Target, small nuclear ribonucleoprotein E: MSGRAGGGGARKTLLAPIHFIFKLLQQRTTVSIWLYEQLAFRIEGKIRGFDEFMNLVIDDAVEVKMATKTDEEKRRPLGQILLKGDNVSLIQAVQ
Starting binder, an 87-residue minibinder: NSSKYYQNLFFLRVRDKKTGKLLGDPLAVDLSDGDEDKTLEEINEAIEKLEKMLKLAEENKEEYKDQIKVVKQLLKKAKEIKKKKEQ

A model of the two together, with the target as the first chain:
Amino acid sequence: MSGRAGGGGARKTLLAPIHFIFKLLQQRTTVSIWLYEQLAFRIEGKIRGFDEFMNLVIDDAVEVKMATKTDEEKRRPLGQILLKGDNVSLIQAVQ
Amino acid sequence: NSSKYYQNLFFLRVRDKKTGKLLGDPLAVDLSDGDEDKTLEEINEAIEKLEKMLKLAEENKEEYKDQIKVVKQLLKKAKEIKKKKEQ
């Protein structure tokens, strides 16, 4: 059971993946999400919702095509999107 | 210092490129400063898990080149936190 939010357990350094995602949702943190199948771009936005499979609803989602030596970073707004959990490689807070 | 807190929240999963199978357990880490609840035991465990994840990512270096950089940055932070608590 969870139970014990008051006892300091919610502040552990290592988190269960679902608890980690819930924390980002609660904090309304802008996150960068890296995908297994697309190395050239990342998704930035705020986690609006999630399920037990780590499927993610992202608000204010932006496709961020990574800069190269010859091309600048290019950003393309996507609005609200669904990311399939199986494709999520890395999530990092970016603010 | 809000950017410091956000930059230290991290999740990573590593997959074998050929099989698609997960390598090791997913890792989710909170290294936010200013939270005195973290113990040396928790920090040591996080360092151990980050080092294990780094080895797994380096076995697939071409696919995880950028993730490896992030993991190394987090290891440095975790070791700084450990040193501070040992003082």

What is the target, and where does the binder sit? The target is a core protein of the RNA-splicing machinery. The binder's first strand (roughly residues 9 to 13) runs beside the target's strand 89–93, pairing backbone to backbone with S89, I91 and A93. Its second strand, around A28 and D30, pairs with L15 and T13 of the target's N-terminal segment. Binder helix 1 rests on the target's L14, while helix 2 reaches W34, R42 and S89.

How is each effect known? Only by calculation: the structures and the outcomes both come from a structure prediction model, and nobody has measured binding. The baseline is the best design so far, and each trial starts from it.

### Trial 1

Does F10→W + D30→E compromise predicted binding? In the baseline, F10 on the first strand packs against the target's L90. D30 on the second strand shares a backbone pairing with T13 and a salt bridge with K23.

Yes, predicted binding is badly compromised, and the baseline stays. W10 still covers L90 and adds Q92, while E30 keeps both the pairing and the bridge. Elsewhere, the binder's Q67 loses L90, and its E63 comes close to the target's E37, a like charge. These shifts hardly account for so large a drop, and the pair doesn't show which substitution is responsible.

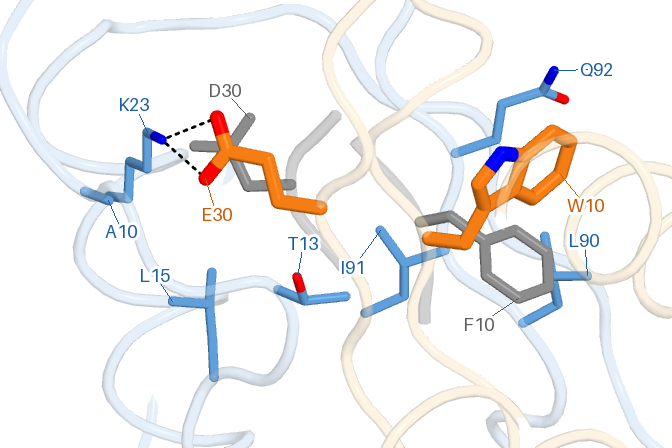
F10→W and D30→E, with the old side chains in gray, the new ones in orange and target residues, including T13, K23, L90 and Q92, in blue. These views use one predicted model apiece and draw its polar contacts as dashes; some don't hold up in repeat predictions, and the text doesn't count them.

### Trial 2

With D30→M alone, is predicted binding to the target tightened or loosened? The aspartate is the one just described, paired with T13 and bridged to K23.

Loosened, by a wide margin, in the model's estimate; the baseline is unchanged. The model finds no arrangement it trusts, so there are no new contacts to read. A likely reason is charge: methionine is neutral and cannot form a salt bridge with K23.

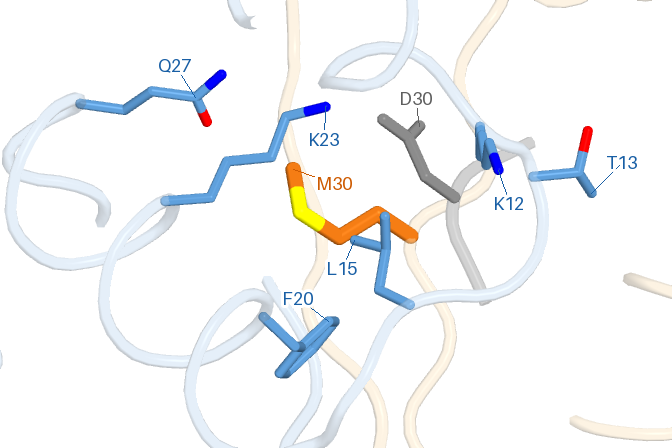
D30→M laid onto the earlier design's pose, near target residues T13, L15 and K23.

### Trial 3

How does L9→Q rank against the baseline for predicted binding? L9 opens the first strand. It packs on the target's F20 and A93 and pairs with A93 through the backbone.

The variant is predicted to bind more strongly, and it becomes the new baseline. Q9 keeps everything L9 had, then adds contact with L24 and a hydrogen bond to Q27. The gain probably comes from polarity: glutamine's side chain can hydrogen-bond to Q27, and leucine's cannot.

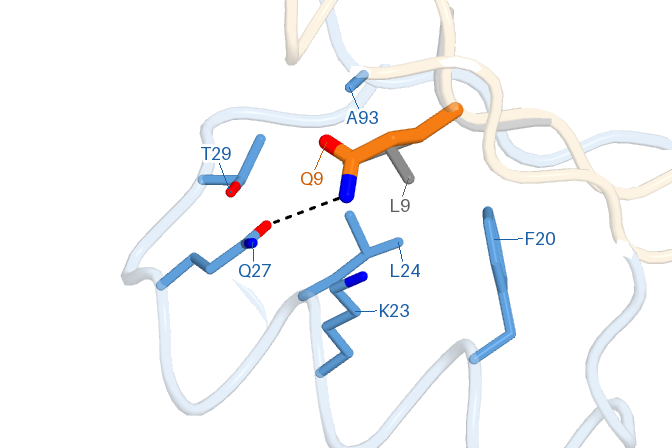
L9→Q beside target residues F20, L24, Q27 and A93.

### Trial 4

Would R15→E + D37→L + Y64→Q leave the binder binding any differently, as predicted? R15 packs on the target's Y36, and its side chain hydrogen-bonds to the backbone of D86. D37, in a loop, has no steady contact. Y64, on helix 2, only grazes Y36 and S89.

Yes, far more weakly in the prediction, so the baseline holds. No dependable pose emerges for the triple variant. R15 had the most to lose, and its replacement reverses the charge next to D86, which may well hurt. Still, the three substitutions are never separated.

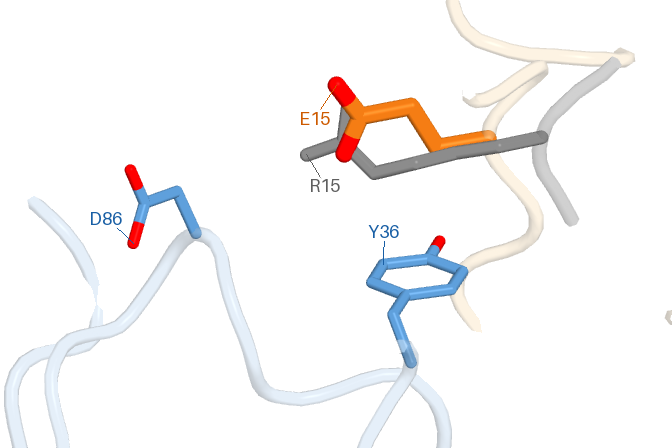
R15→E at target residues Y36 and D86.

### Trial 5

Does A28→V affect how the binder is predicted to bind the target? A28, on the second strand, pairs with L15 through the backbone and packs on L15 and F20.

It seems to: predicted binding weakens greatly, and the baseline remains. V28 touches L15, F20 and also P17, but the backbone pairing with L15 is gone. Q9 loses its contacts with L24 and Q27 and its packing on A93. Valine is bulkier than alanine, so it may crowd this spot and disturb the neighboring strand.

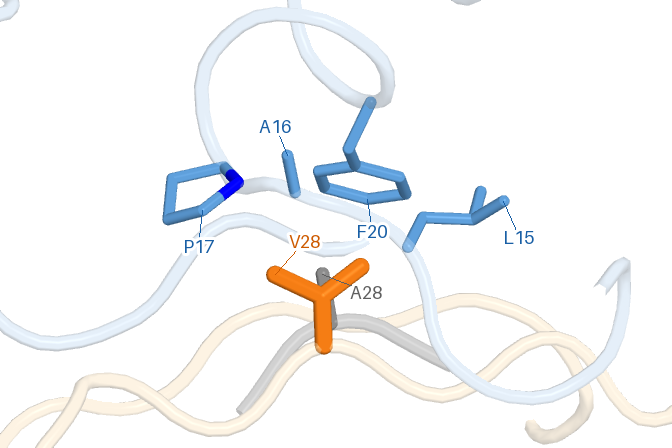
A28→V beside target residues L15, P17 and F20.

### Trial 6

Would L12→F + V29→S + D30→I be considered an affinity-maturing change, going by prediction? L12 packs on L90 from the first strand. V29 lightly touches T13, L14 and F20, and D30 holds its pairing with T13 and its bridge to K23.

No, it sharply erodes predicted affinity, and the baseline stands. F12 still covers L90, and S29 keeps only light contact with L14 and F20. I30 turns to L15 and F20, giving up both T13 and K23. Losing the charge opposite K23 is a plausible contributor, though the other two substitutions may share the blame.

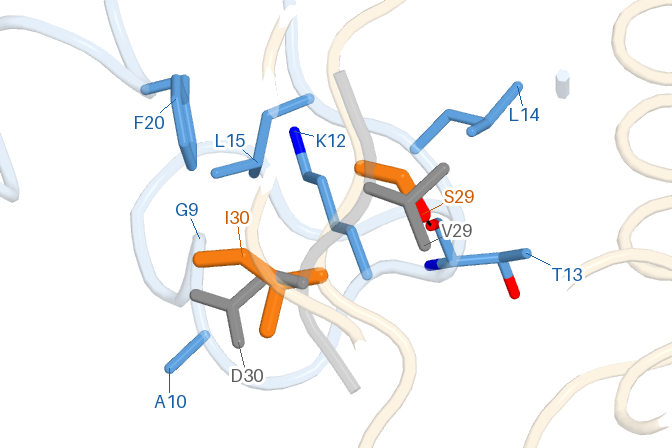
V29→S and D30→I near target residues T13, L14, L15 and F20.

### Trial 7

Does D33→G + Q67→H compromise predicted binding? D33 lies in a loop with no steady target contact. Q67, on helix 2, packs on W34 and L90.

It doesn't; it strengthens it, according to the prediction, and the double variant becomes the baseline. H67 keeps W34 and L90 and adds a hydrogen bond to S89. G33 still touches nothing steadily. Histidine's aromatic, polar ring may suit a spot that offers both a tryptophan and a serine, but the pair leaves the credit undivided.

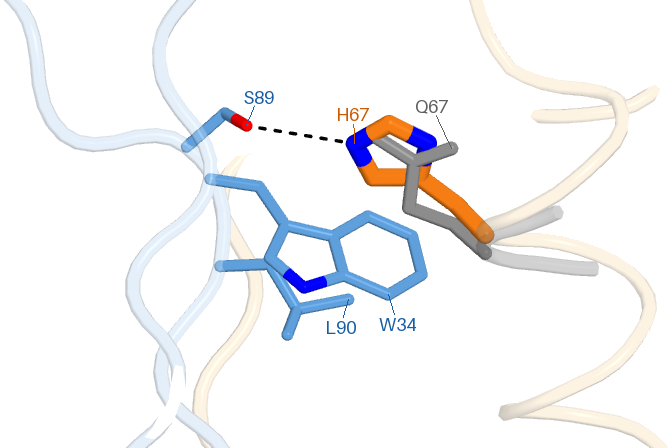
Q67→H beside target residues W34, S89 and L90.

### Trial 8

With A46→F + E63→H, is predicted binding tightened or loosened? A46, on helix 1, packs on the target's L14. E63, on helix 2, barely reaches E37 and L39.

Loosened, and heavily, in the prediction; the baseline doesn't move. F46 still meets L14. H63 gains a hydrogen bond to the backbone of Y36 and packs on L39. Meanwhile F10 slides from L90 to Q92, and Q9 loses L24. Phenylalanine is much larger than alanine and may push the helix out of place, but the pair cannot settle that.

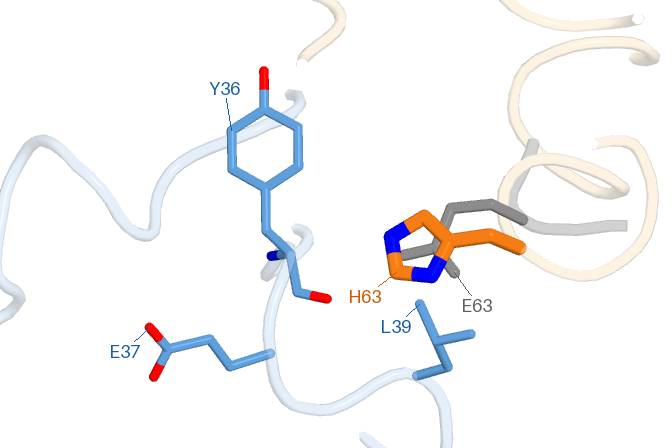
E63→H beside target residues Y36, E37 and L39.

### Trial 9

How does N1→E + L12→I + A28→V rank against the baseline for predicted binding? N1 brushes R42, L12 packs on L90, and A28 pairs with L15 while packing on L15 and F20.

The baseline is predicted to bind far more strongly, so it is kept. I12 stays on L90, and E1 makes no steady contact. V28 again adds P17 and this time keeps its pairing with L15, yet Q9 again loses L24 and Q27. Crowding by valine fits both trials at position 28, though here it has company.

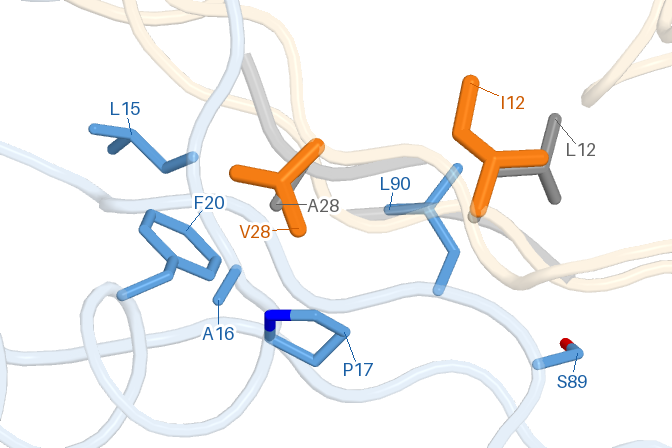
L12→I and A28→V near target residues L15, P17, F20 and L90.

### Trial 10

Would F11→R leave the binder binding any differently, as predicted? F11 sits mid-strand, packed against P17, F20, M54 and I91, with a backbone pairing to I91.

Yes, far more weakly in the prediction, and the baseline is untouched. The model gives no trustworthy pose. The likely reason is simple: arginine brings a positive charge to a surface that is almost entirely greasy.

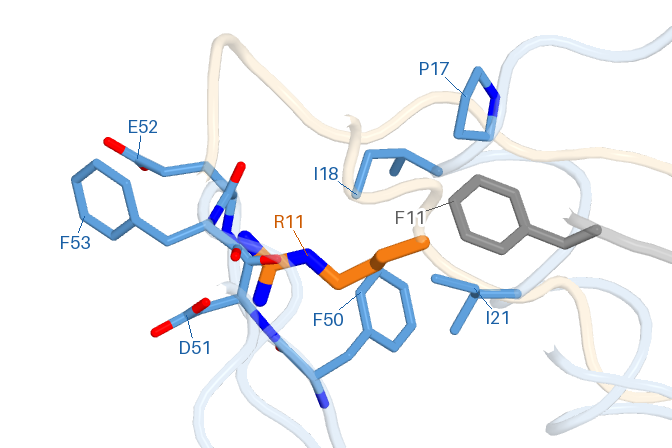
F11→R laid onto the earlier design's pose, near target residues P17, I21 and F53.

### Trial 11

Does L31→K affect how the binder is predicted to bind the target? L31, in the loop after the second strand, only skims T13.

It seems to: predicted binding weakens greatly, and the baseline carries on. Again the model settles on no reliable pose. So slight a contact doesn't explain so large an effect, and the cause stays open.

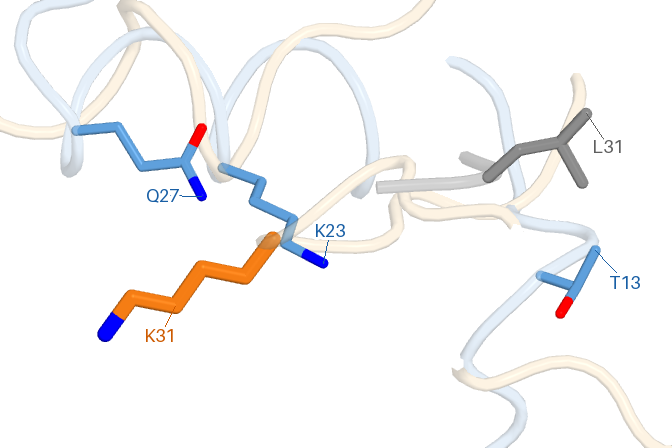
L31→K laid onto the earlier design's pose, near target residues T13, K23 and Q27.

### Trial 12

Would K4→A + Q9→L + F11→L be considered an affinity-maturing change, going by prediction? K4 has no steady contact. Q9 touches F20, L24 and A93 and hydrogen-bonds to Q27. F11 fills the greasy patch around P17, F20, M54 and I91.

No, predicted affinity is strongly eroded, and the baseline stays. L9 loses L24 and Q27. L11 keeps P17, F20 and M54, touches I21, and holds only the backbone pairing at I91. A4 grazes V94 and Q95. Losing the polar partner for Q27 is one likely cost; leucine's smaller size at position 11 may be another.

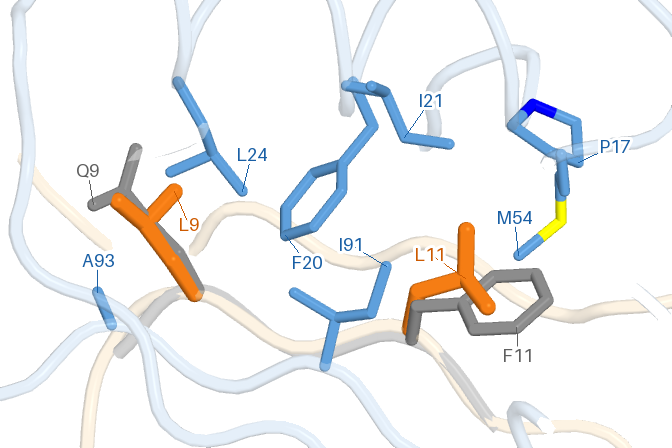
Q9→L and F11→L near target residues F20, L24, M54 and I91.

### Trial 13

Does Y6→S + F10→L compromise predicted binding? Y6, in the loop before the first strand, packs on Q92 and V94, and F10 packs on L90.

No, predicted binding is essentially intact, but it isn't improved, so the baseline is retained. S6 now pairs with A93 through the backbone, and L10 still covers L90. K4 and Y5 pick up contacts with Q95, S32 and E44, while Q9 loses L24, Q27 and its pairing with A93. Gains and losses may simply cancel.

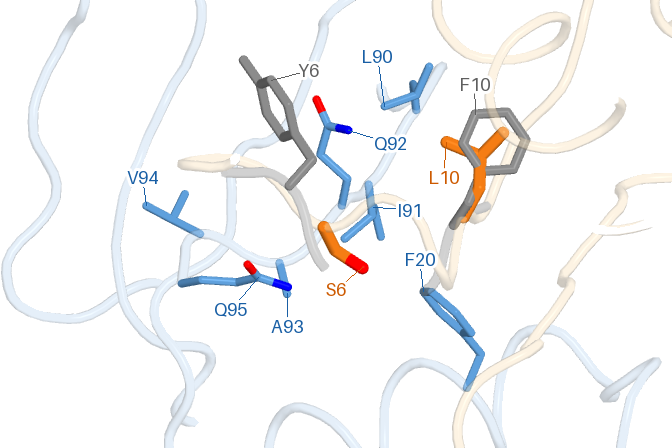
Y6→S and F10→L near target residues L90, Q92, A93 and V94.

### Trial 14

With F10→L + K38→I + E42→D, is predicted binding tightened or loosened? F10 covers L90, and K38 barely touches T13. E42, on helix 1, packs on R11 and T13, forms a salt bridge with R11 and hydrogen-bonds to the backbone of K12.

Tightened, by the model's reckoning, and the triple variant becomes the baseline. L10 stays on L90. I38 packs on R11 and T13. D42 gives up the bridge to R11 but hydrogen-bonds to T13, both side chain and backbone. A nonpolar side chain at 38 also avoids placing a positive charge near R11, which may help. The credit remains shared among the three.

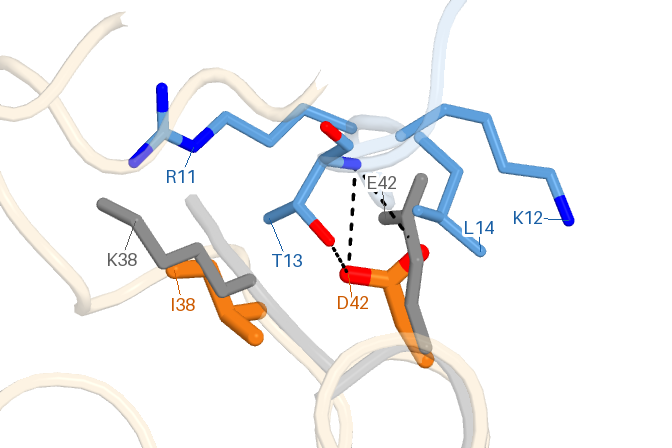
K38→I and E42→D beside target residues R11, K12 and T13.

### Trial 15

How does L10→F + H67→Q rank against the baseline for predicted binding? Both substitutions restore the starting residues. L10 packs on L90; H67 packs on W34 and L90 and hydrogen-bonds to S89.

The baseline is predicted to bind far more strongly, and it stays. F10 still covers L90, and Q67 still meets W34 and L90, but its bond to S89 is missing. That lost polar contact is a plausible part of the cost, though the two reversals are not separated.

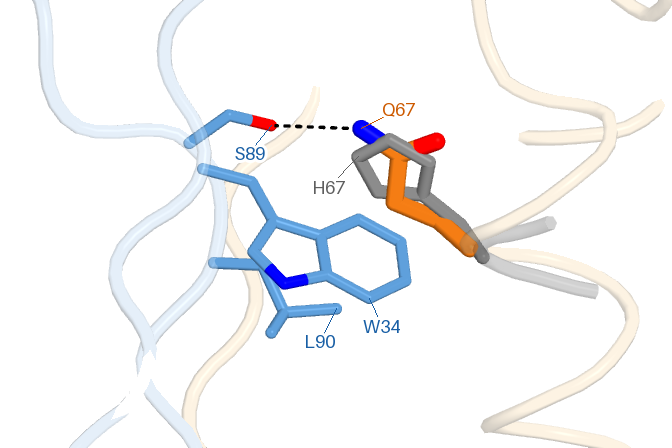
H67→Q beside target residues W34, S89 and L90.

### Trial 16

Would R13→Y + R15→H + A28→D leave the binder binding any differently, as predicted? R13 pairs with S89 and hydrogen-bonds to Y36 and to the backbones of G85 and V88. R15 holds Y36 and D86, and A28 lies against L15 and F20.

Yes, far more weakly in the prediction; the baseline is kept. No reliable pose appears. Aspartate's charge is a poor match for greasy L15 and F20, which may contribute, but two well-connected arginines vanish at the same time.

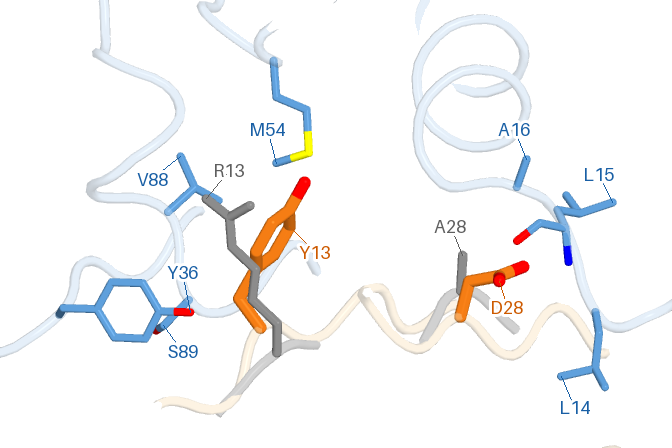
R13→Y and A28→D laid onto the earlier design's pose, near target residues L15, Y36 and S89.

### Trial 17

Does Q7→I affect how the binder is predicted to bind the target? Q7, in the loop before the first strand, lightly touches A93, V94 and Q95.

It seems to: predicted binding weakens, plainly though not drastically, and the baseline remains. I7 only grazes Q92. Y5 gains E44 and V94, while F11 loses L90. These mixed changes don't clearly explain the result.

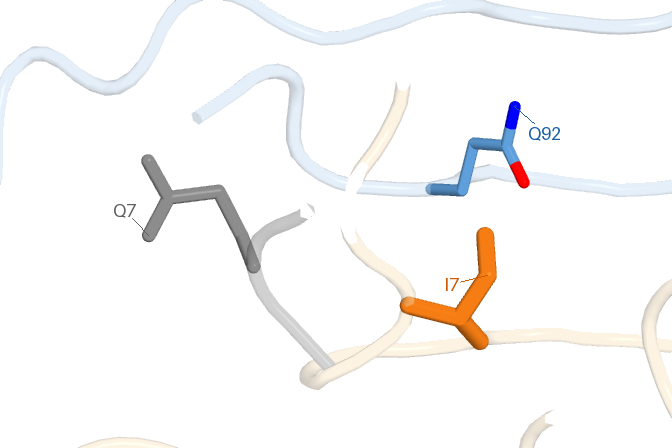
Q7→I at target residue Q92, with the old binder laid onto the new pose.

### Trial 18

Would D30→N be considered an affinity-maturing change, going by prediction? D30 still pairs with T13 and bridges to K23.

No, it greatly erodes predicted affinity, and the baseline stands. N30 keeps the pairing with T13 but loses the bridge. Contacts also disappear between S32 and R11, I38 and R11, and F11 and L90. Asparagine is close to aspartate in size but has no charge, so the missing charge is the likeliest culprit.

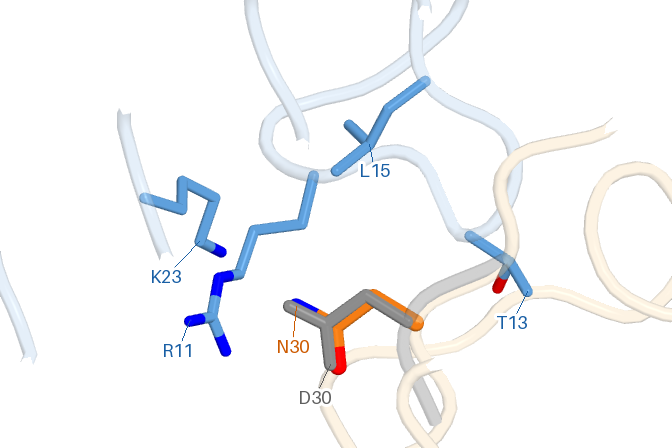
D30→N beside target residues R11, T13, L15 and K23.

### Trial 19

Does D30→Q + E63→H compromise predicted binding? D30 has the same two partners, and E63 only brushes E37 and L39.

Yes, predicted binding is severely compromised, and the baseline survives. Q30 keeps T13 and packs on L15, but the bridge to K23 is gone, as are the R11 contacts of S32 and I38. H63 packs on L39. The neutral side chain at 30 again fits the loss, though E63→H may add to it.

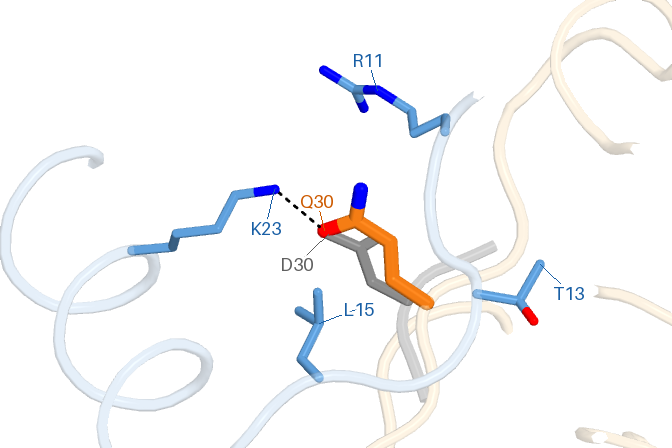
D30→Q beside target residues R11, T13, L15 and K23.

### What the predictions favor

Which design comes out on top? The baseline set in trial 14, which differs from the start by L9→Q, F10→L, D33→G, K38→I, E42→D and Q67→H. It is predicted to bind far more strongly than the starting design.

Final design: NSSKYYQNQLFLRVRDKKTGKLLGDPLAVDLSGGDEDITLEDINEAIEKLEKMLKLAEENKEEYKDHIKVVKQLLKKAKEIKKKKEQ

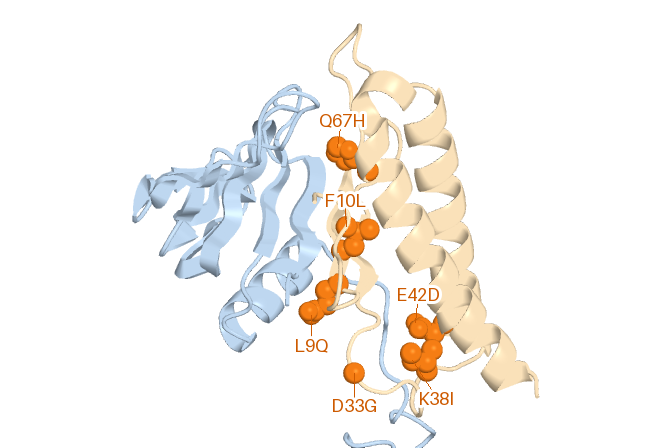
The whole final complex, with the target in pale blue, the binder in pale orange and the side chains that differ from the start as orange spheres.

What does this target want from a binder? The predictions favor a first strand that mixes chemistries. Position 9 wants a polar side chain able to reach Q27, here glutamine. Position 11 wants a large greasy one: arginine alone fares badly, and leucine does so in company. Position 10 tolerates phenylalanine or leucine over L90.

On the second strand, position 30 favors aspartate facing K23. Every replacement tried there does much worse, including neutral methionine and asparagine on their own; glutamate, tested only beside another substitution, does too, so charge may not be the whole story. Position 28 favors small alanine, since valine fails alone and in company.

On helix 2, histidine at 67 looks good against W34 and S89, though it is never tested alone. Near R11 and T13, isoleucine at 38 and aspartate at 42 arrive together, so their separate worth is unknown. The arginines at 13 and 15 look worth keeping for their many contacts, but they too change only in groups.

What should be avoided? Charge against the greasy patch around F20, bulk at position 28, and loss of the negative charge facing K23. Leucine at 31 and glutamine at 7 are also best left alone, even though their few contacts don't show why.